Mutating an antibody against a B box protein

The target is a B box-type domain-containing protein from Deinococcus phoenicis: MPNTPDPTAPAAALCPTCQRPIDDPQTCQDCGKVTCTDCAVYSEDGDYVWCAACGRDALLSSAVHHLTLLREFVEASAHLDTVEAAVRRGPFRHDDLKEAIARRYLASQALEALNPADLTTLIDFLAPEVSRE

The starting antibody Fv, with heavy (HC) and light (LC) chains each numbered sequentially, is: VH: DVQLQESGPSLVKPSQTLSLTCSVTGDSVDYERLSWIRKFPGNRLEYMGYVTEDGEVYYNPSLKSRISITRDTSKNQYYLDLNSVTTEDTATYYCANMARTYWGQGTLVTVSA VL: DIVLTQSPATLSVTPGNSVSLSCRASQSKRFRPHWYQQKSHESPRLLIKYTYLALSGIPSRFSGSGSGTDFTLSINSVETEDFGMYFCQQRSRRDHTFGGGTKLEIK

The predicted pose of the binder on its target:
């Protein structure tokens, strides 16, 4: 057993997020920053690893995508309500109603195609107390 | 803010080693990990490699036998050595932090007899 | 190795019109491309990370979309300052591959 430290060994790095020494270093695949396994962010299949900061960006990218699709669904639904109300008030264009229905249908299909694992990961990152319980 | 500046020769003869320096100024930790990228005539980009704060390196497999990326933290400098160059290594060479938020202006290196 | 194919190689557009730039990967697993702009005589500029996330200061006319192997950078109402080269990039532990680029030029 060695009784003295190897003088050529690098000093133990501290995790930039939690400030604890890193004993099992994880290298961020986006920026190359080294982090501990507790602060690292992993893809659902475990094959991709980020530091906390880059993981935040990847999760925010997914959030932007999800919110963009949700916004379109809300807007398409409100537009359909407006067209239906116009039909009740007087003459309507058949094409306007068909177009509004199709728009909301396409928006709903886009939401159904979302990967629910991205939402779970985002919730874990934003609300860790809820996720740990 | 952070500024990156490439320096080195603009002309290198075939079979020689191309050596470039990236000098970093500023007080951001983002530059502790630095990448080299090159742009060929015809506008194709090639990621060459990086070095991390621990000295860990990545080299593009196409360059693996010829490339070395090192750093001198006391000088805030990073180095690219590319051995045994040919005219196909003529390119504009960039350094950038790994987060890609800061880039140098690029330096054109011509490999010619 | 992952191959990224960008199309078209050159896209001519009149300012004010909208365009879509394609990036296609040879493999679909975990492909979430990043997008860069490079204007003449300038360094590349990161526009979008992980397919969808535009960086701070990027005009809202730029957006990313796609999934699987097919990804798109969209520019709604192209402005004269948008002309230049556009690159997609895959980044992973083993692959740091750029696409061949699309040149956006004035019609």
């Amino acid at each position: 057993m060695p009784n003295t430290p190897d003088p050529t060994a690098p000093a133990a790095a501290l995790c930039p997020t939690c400030q604890r020494p890193i004993d099992d270093p994880q290298t961020c695949q986006d920026c190359g920053k080294v982090t501990c396994t507790d602060c690292a962010v992993y893809s659902e299949d475990g094959d991709y690893v980020w530091c906390a900061a880059c993981g935040r960006d990847a999760l925010l990218s997914s959030a932007v995508h999800h919110l963009t699709l949700l916004r379109e669904f809300v807007e398409a639904s409100a537009h359909l309500d407006t067209v239906e109300a116009a039909v009740r008030r007087g003459p309507f264009r058949h094409d306007d109603l068909k177009e509004a229905i199709a728009r909301r249908y396409l928006a709903s299909q886009a939401l159904e195609a979302l990967n629910p694992a991205d939402l779970t990961t985002l919730i874990d990152f934003l609300a860790p107390e809820v996720s740990r319980e | 803010d952070v500024q990156l500046q490439e320096s080195g020769p603009s002309l290198v003869k075939p079979s020689q080693t191309l050596s470039l320096t990236c000098s970093v100024t500023g007080d951001s930790v983002d530059y502790e990990r630095l990448s080299w990228i090159r742009k060929f005539p015809g506008n194709r980009l090639e990621y060459m490699g990086y070095v991390t704060e621990d000295g860990e390196v990545y080299y593009n497999p196409s360059l693996k036998s010829r490339i070395s990326i090192t750093r001198d933290t006391s000088k805030n400098q990073y180095y690219l050595d590319l051995n045994s160059v040919t005219t196909e290594d003529t390119a504009t060479y960039y350094c950038a932090n790994m987060a890609r938020t800061y880039w140098g202006q690029g330096t054109l290196v011509t490999v010619s007899a | 190795d992952i191959v990224l194919t960008q199309s078209p190689a050159t896209l001519s557009v009149t300012p004010g019109n909208s365009v879509s730039l394609s990036c296609r990967a040879s493999q679909s697993k975990r492909f979430r491309p990043h997008w860069y702009q490079q204007k003449s005589h300038e360094s590349p500029r990161l526009l979008i990370k992980y397919t969808y996330l535009a960086l701070s200061g990027i005009p809202s006319r730029f957006s990313g979309s796609g999934s699987g192997t097919d990804f798109t950078l969209s520019i709604n109402s192209v402005e004269t300052e948008d002309f230049g080269m556009y690159f997609c990039q895959q980044r992973s532990r083993r692959d740091h591959t750029f696409g061949g680029g699309t040149k956006l030029e004035i019609k």

All structures and binding changes here are computed, not measured.

Is the interaction likely to be reinforced by R to W at HC position 33 plus Y to I at LC position 50?

Prediction: No, likely undermined severely. HC R33, in CDR-H1, hydrogen bonds to the target's C31 backbone. LC Y50, in CDR-L2, hydrogen bonds to target D30 and W50 and lies against D57 and A58. The mutant has no reliable pose, and either mutation could be responsible.

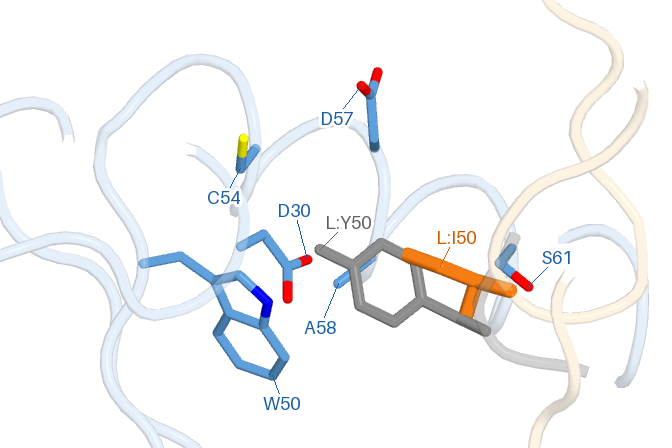
LC Y to I at position 50 near target D30, W50 and D57, with the old side chain gray, the new orange and target residues blue. In every panel, a dashed line is a polar contact in that particular model; a bond that most other predictions lack is treated as absent in the text.

Does the mutant with A to M at HC position 99 and R to K at LC position 30 bind more tightly than the incumbent, the best design so far?

Prediction: Yes, more tightly. In CDR-H3, alanine only grazes target C31, whereas the longer, nonpolar methionine packs against C31 and C54. In CDR-L1, lysine keeps arginine's salt bridge to target D45 but loses D47 and Y48. The pose shifts, and the added packing may outweigh the losses. Both mutations carry forward.

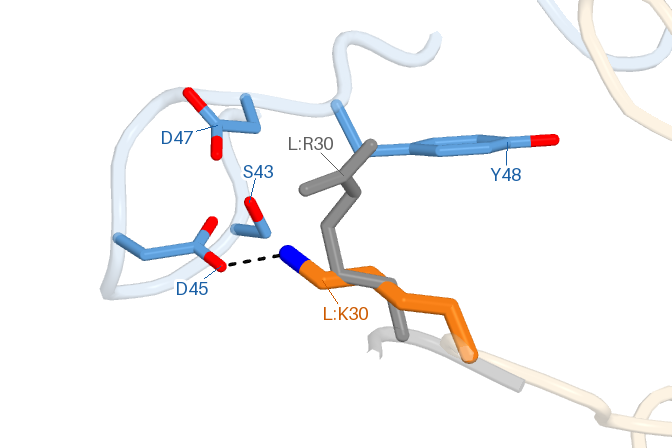
LC R to K at position 30 near target D45, D47 and Y48.

Would ordering Y to R at LC position 50 give me a better binder?

Prediction: No, a far worse binder, with no dependable pose. A positive charge might seem suited to target D30 and D57, but flexible arginine probably cannot replace a flat ring that packs against them and A58.

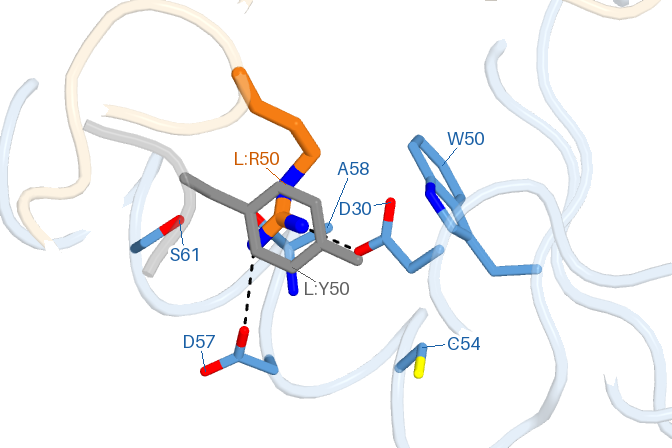
LC Y to R at position 50 near target D30, D57 and A58.

What would you expect from Y to F at LC position 50 with L to R at LC position 53?

Prediction: Expect much weaker binding, likely. Phenylalanine lacks the hydroxyl that bonds to target D30, and arginine puts a charge where leucine, also in CDR-L2, rests on target D57, L60 and S61. No convincing pose emerges, and either change could explain that.

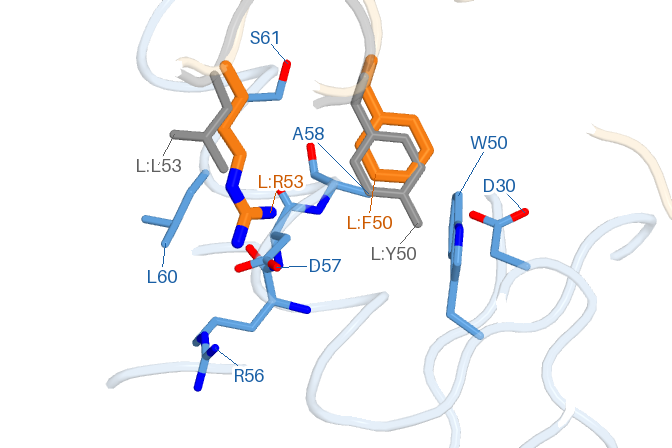
LC Y to F at position 50 and L to R at position 53, overlaid on the incumbent's pose near target D30, D57 and L60.

Is the interaction likely to be strengthened by Y to L at LC position 50 plus Y to W at LC position 52?

Prediction: No, likely much weakened. Leucine cannot make the side-chain hydrogen bond to target D30, and tryptophan may crowd the helix where LC Y52 meets target S61, V64 and H65. The model finds no trustworthy pose, so both explanations remain tentative.

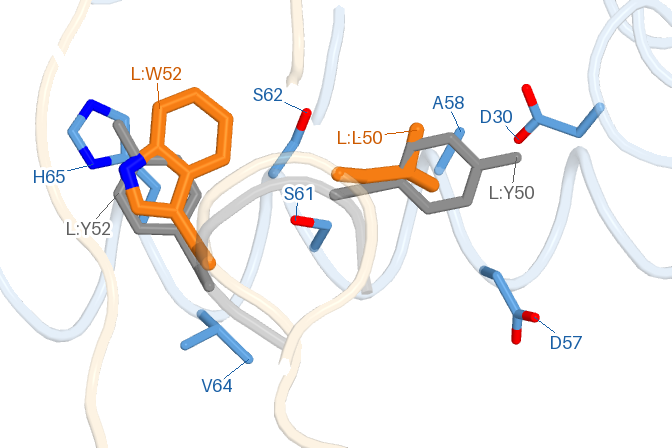
LC Y to L at position 50 and Y to W at position 52 near target D30, S61 and H65.

Does the mutant with R to A at HC position 33 bind more tightly than the incumbent?

Prediction: Yes, more tightly. Arginine lies against target C31 and shares a backbone hydrogen bond with it, while alanine makes no lasting contact. However, the pose shifts, bringing HC E53 onto target K33 and HC M98 onto target C31. Removing bulk plausibly lets these neighbors settle in. This mutant becomes the incumbent.

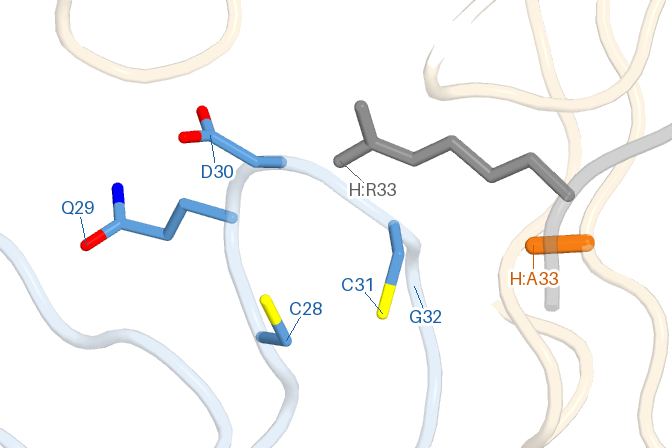
HC R to A at position 33 near target D30, C31 and G32.

Would ordering Y to W at HC position 58 with Y to I at LC position 50 give me a better binder?

Prediction: No, a much worse binder, lacking a credible pose. HC Y58, in CDR-H2, has no stable target contact to lose. Suspicion therefore falls on isoleucine, which removes LC Y50's ring and its bond to target D30.

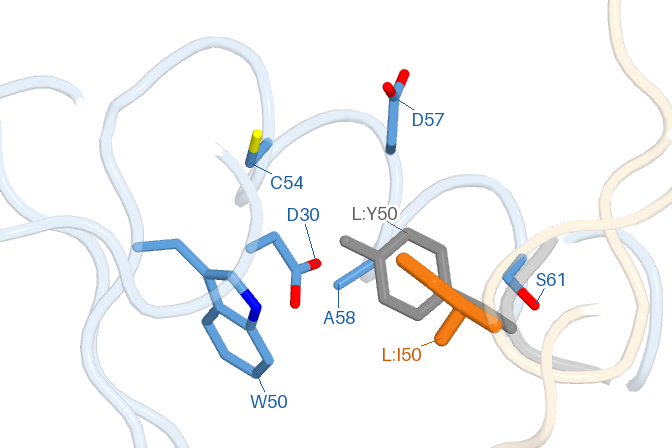
LC Y to I at position 50 near target D30, D57 and A58.

What would you expect from D to N at HC position 54?

Prediction: Expect roughly unchanged binding. This CDR-H2 aspartate skims target V34. Neutral asparagine packs against it, and HC M98 gains target Q29, but these additions apparently count for little. The incumbent stays.

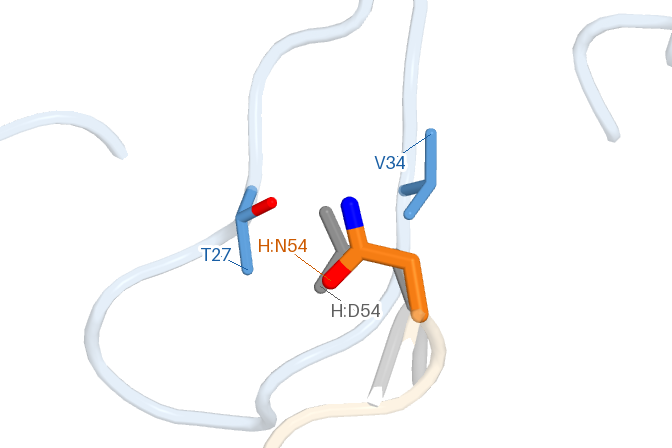
HC D to N at position 54 near target T27 and V34.

Is the interaction likely to be reinforced by Y to W at HC position 59 plus T to V at LC position 51?

Prediction: No, likely left as is. Neither aromatic residue at this CDR-H2 position holds a target contact, and valine in CDR-L2 only brushes target S61, as the similarly sized threonine does. Neither mutation is kept.

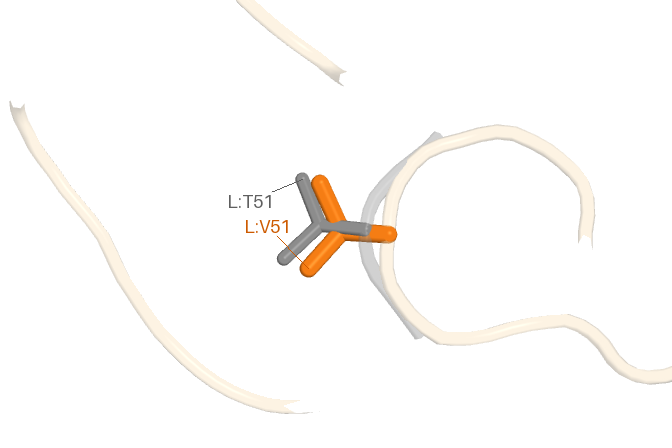
LC T to V at position 51, with no target residue close enough to draw.

Does the mutant with A to H at HC position 33 and Y to H at LC position 50 bind more tightly than the incumbent?

Prediction: No, less tightly. HC H33 hydrogen bonds to the backbone of target C31 and G32, and LC H50, another polar ring, preserves the bond to target D30. Yet the pose shifts and HC E53 leaves target K33. Renewed bulk at HC position 33 may be the cost, though the pair cannot be separated.

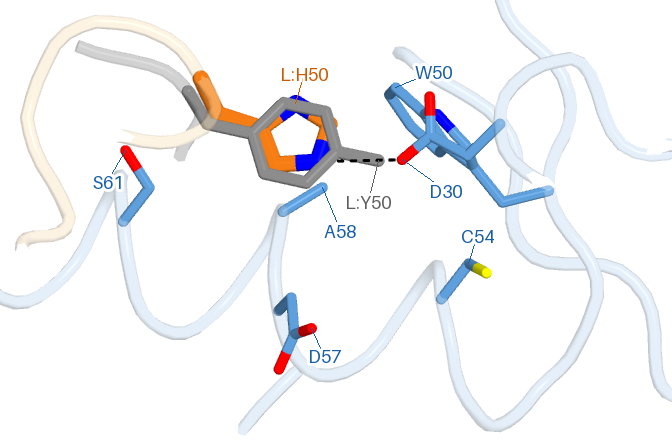
LC Y to H at position 50 near target D30, W50 and D57.

Would ordering R to K at LC position 32 with R to N at LC position 93 give me a better binder?

Prediction: No, an equivalent binder. In CDR-L1, lysine loses arginine's hydrogen bond to the target's A58 backbone. In CDR-L3, asparagine turns a glancing contact with target Q29 into a hydrogen bond. The effects may cancel, and the incumbent stands.

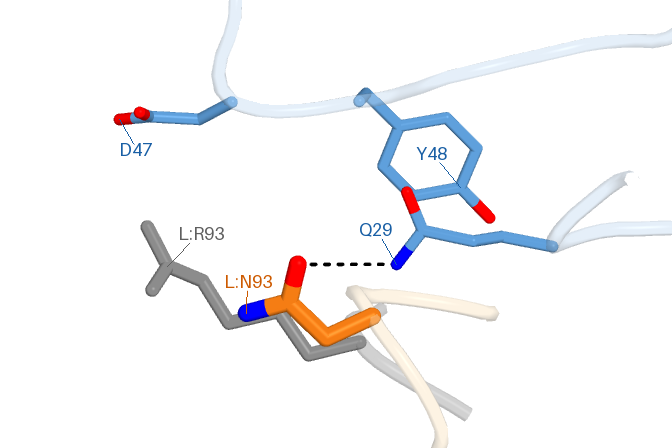
LC R to N at position 93 near target Q29, D47 and Y48.

What would you expect from L to H at LC position 53 with R to M at LC position 91?

Prediction: Expect weaker binding, likely. Histidine gives up leucine's packing on target D57, L60 and S61, making a backbone hydrogen bond to S61 instead. The pose shifts, and LC Y52 loses target S61. In CDR-L3, methionine engages target D30 and Y48, which arginine hardly reaches, but this seems insufficient to offset the looser hold on the helix.

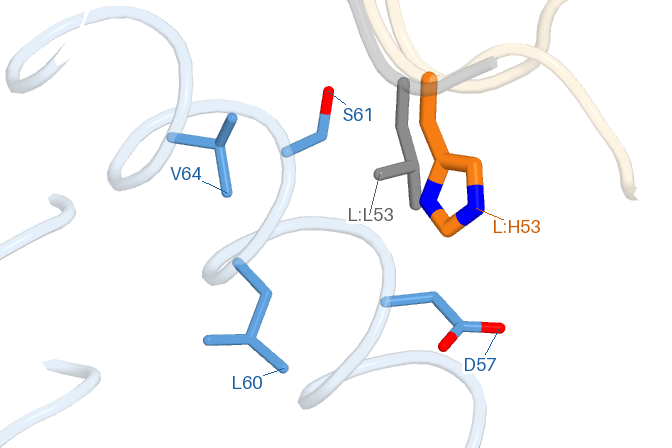
LC L to H at position 53 near target D57, L60 and S61.

Is the interaction likely to be improved by Y to M at HC position 58 plus R to F at LC position 91?

Prediction: No, likely about the same. HC position 58 still has no consistent contact. Phenylalanine packs against target D30 and HC D54 gains target T27, but a nonpolar ring may offer an acidic side chain little. Neither mutation is retained.

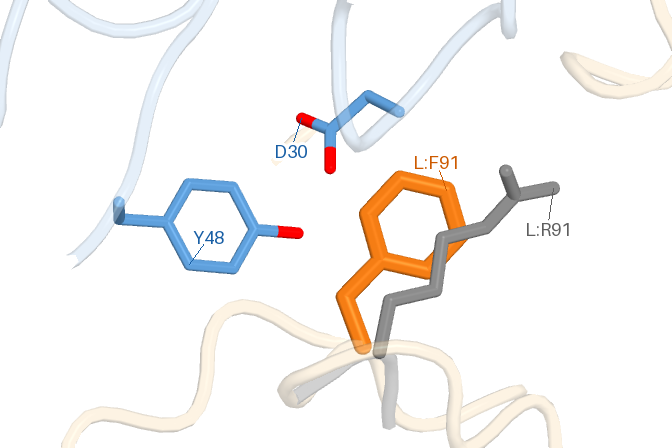
LC R to F at position 91 near target D30 and Y48.

Does the mutant with F to L at LC position 31 and Y to N at LC position 52 bind more tightly than the incumbent?

Prediction: Yes, more tightly. Position 31, in CDR-L1, makes no steady contact either way. Asparagine gives up tyrosine's packing on target H65 but hydrogen bonds to both the backbone and side chain of target S61, and LC R32 now packs against target A58. A compact amide seems well matched to that serine, though its effect is not isolated. Both mutations carry forward.

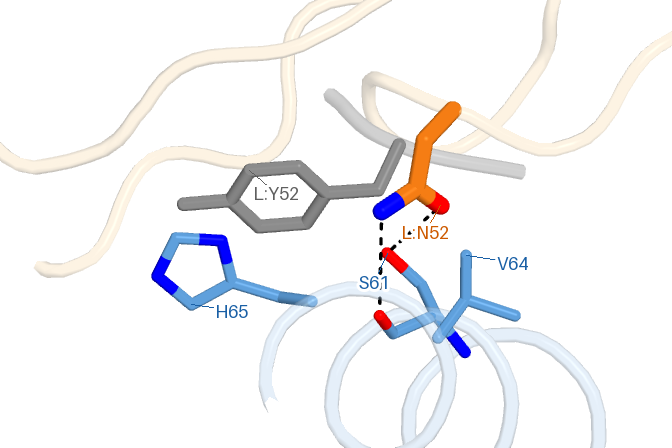
LC Y to N at position 52 near target S61, V64 and H65.

Would ordering L to N at LC position 53 give me a better binder?

Prediction: No, a far worse binder. Polar asparagine scarcely reaches target D57 and abandons leucine's packing on L60 and S61. HC T52 and E53 also lose their contacts at target G32 and K33, and a new salt bridge from LC R93 to target D47 does not compensate. Leucine's nonpolar surface probably steadies the whole interface.

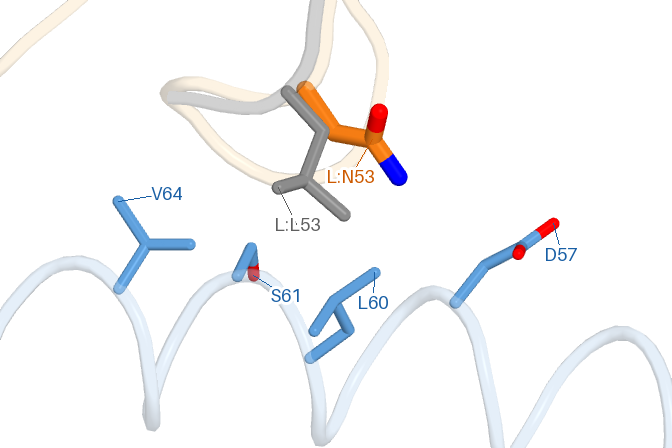
LC L to N at position 53 near target D57, L60 and S61.

The best design overall combines HC A33 and M99 with LC K30, L31 and N52. It is predicted to bind far better than the start, with moderate confidence in its interface: VH: DVQLQESGPSLVKPSQTLSLTCSVTGDSVDYEALSWIRKFPGNRLEYMGYVTEDGEVYYNPSLKSRISITRDTSKNQYYLDLNSVTTEDTATYYCANMMRTYWGQGTLVTVSA VL: DIVLTQSPATLSVTPGNSVSLSCRASQSKKLRPHWYQQKSHESPRLLIKYTNLALSGIPSRFSGSGSGTDFTLSINSVETEDFGMYFCQQRSRRDHTFGGGTKLEIK

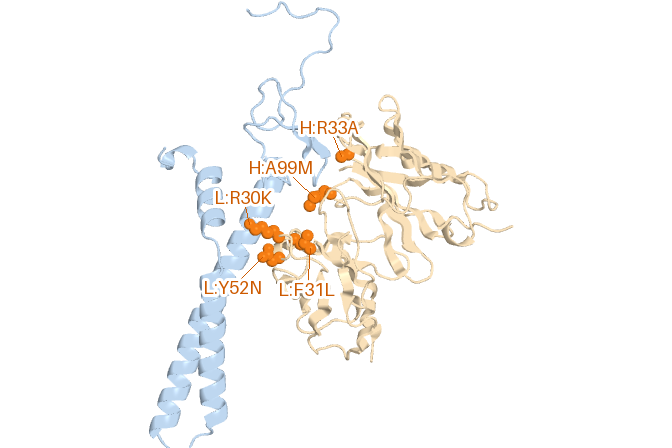
The final complex, with the target pale blue, the binder pale orange and side chains that differ from the start as orange spheres.

Against this target, the predictions favor a binder that holds both the Q29 to G32 loop and the helix around D57 to V64. LC position 50 spans them and prefers tyrosine, a ring that also hydrogen bonds to target D30. Along the helix, they favor nonpolar leucine at LC position 53 and, less certainly, a small amide at LC position 52, with LC K49 pairing with target D57 and LC R32 bonding to target S62. At the loop, the favored design has methionines at HC positions 98 and 99 and a small residue at HC position 33, which appears to let CDR-H2 reach target T27, K33 and V34.

The predictions argue against replacing LC Y50, putting polar or charged residues at LC position 53, or restoring bulk at HC position 33. They suggest little gain from changing HC positions 58 and 59, and extra contacts alone do not ensure stronger predicted binding.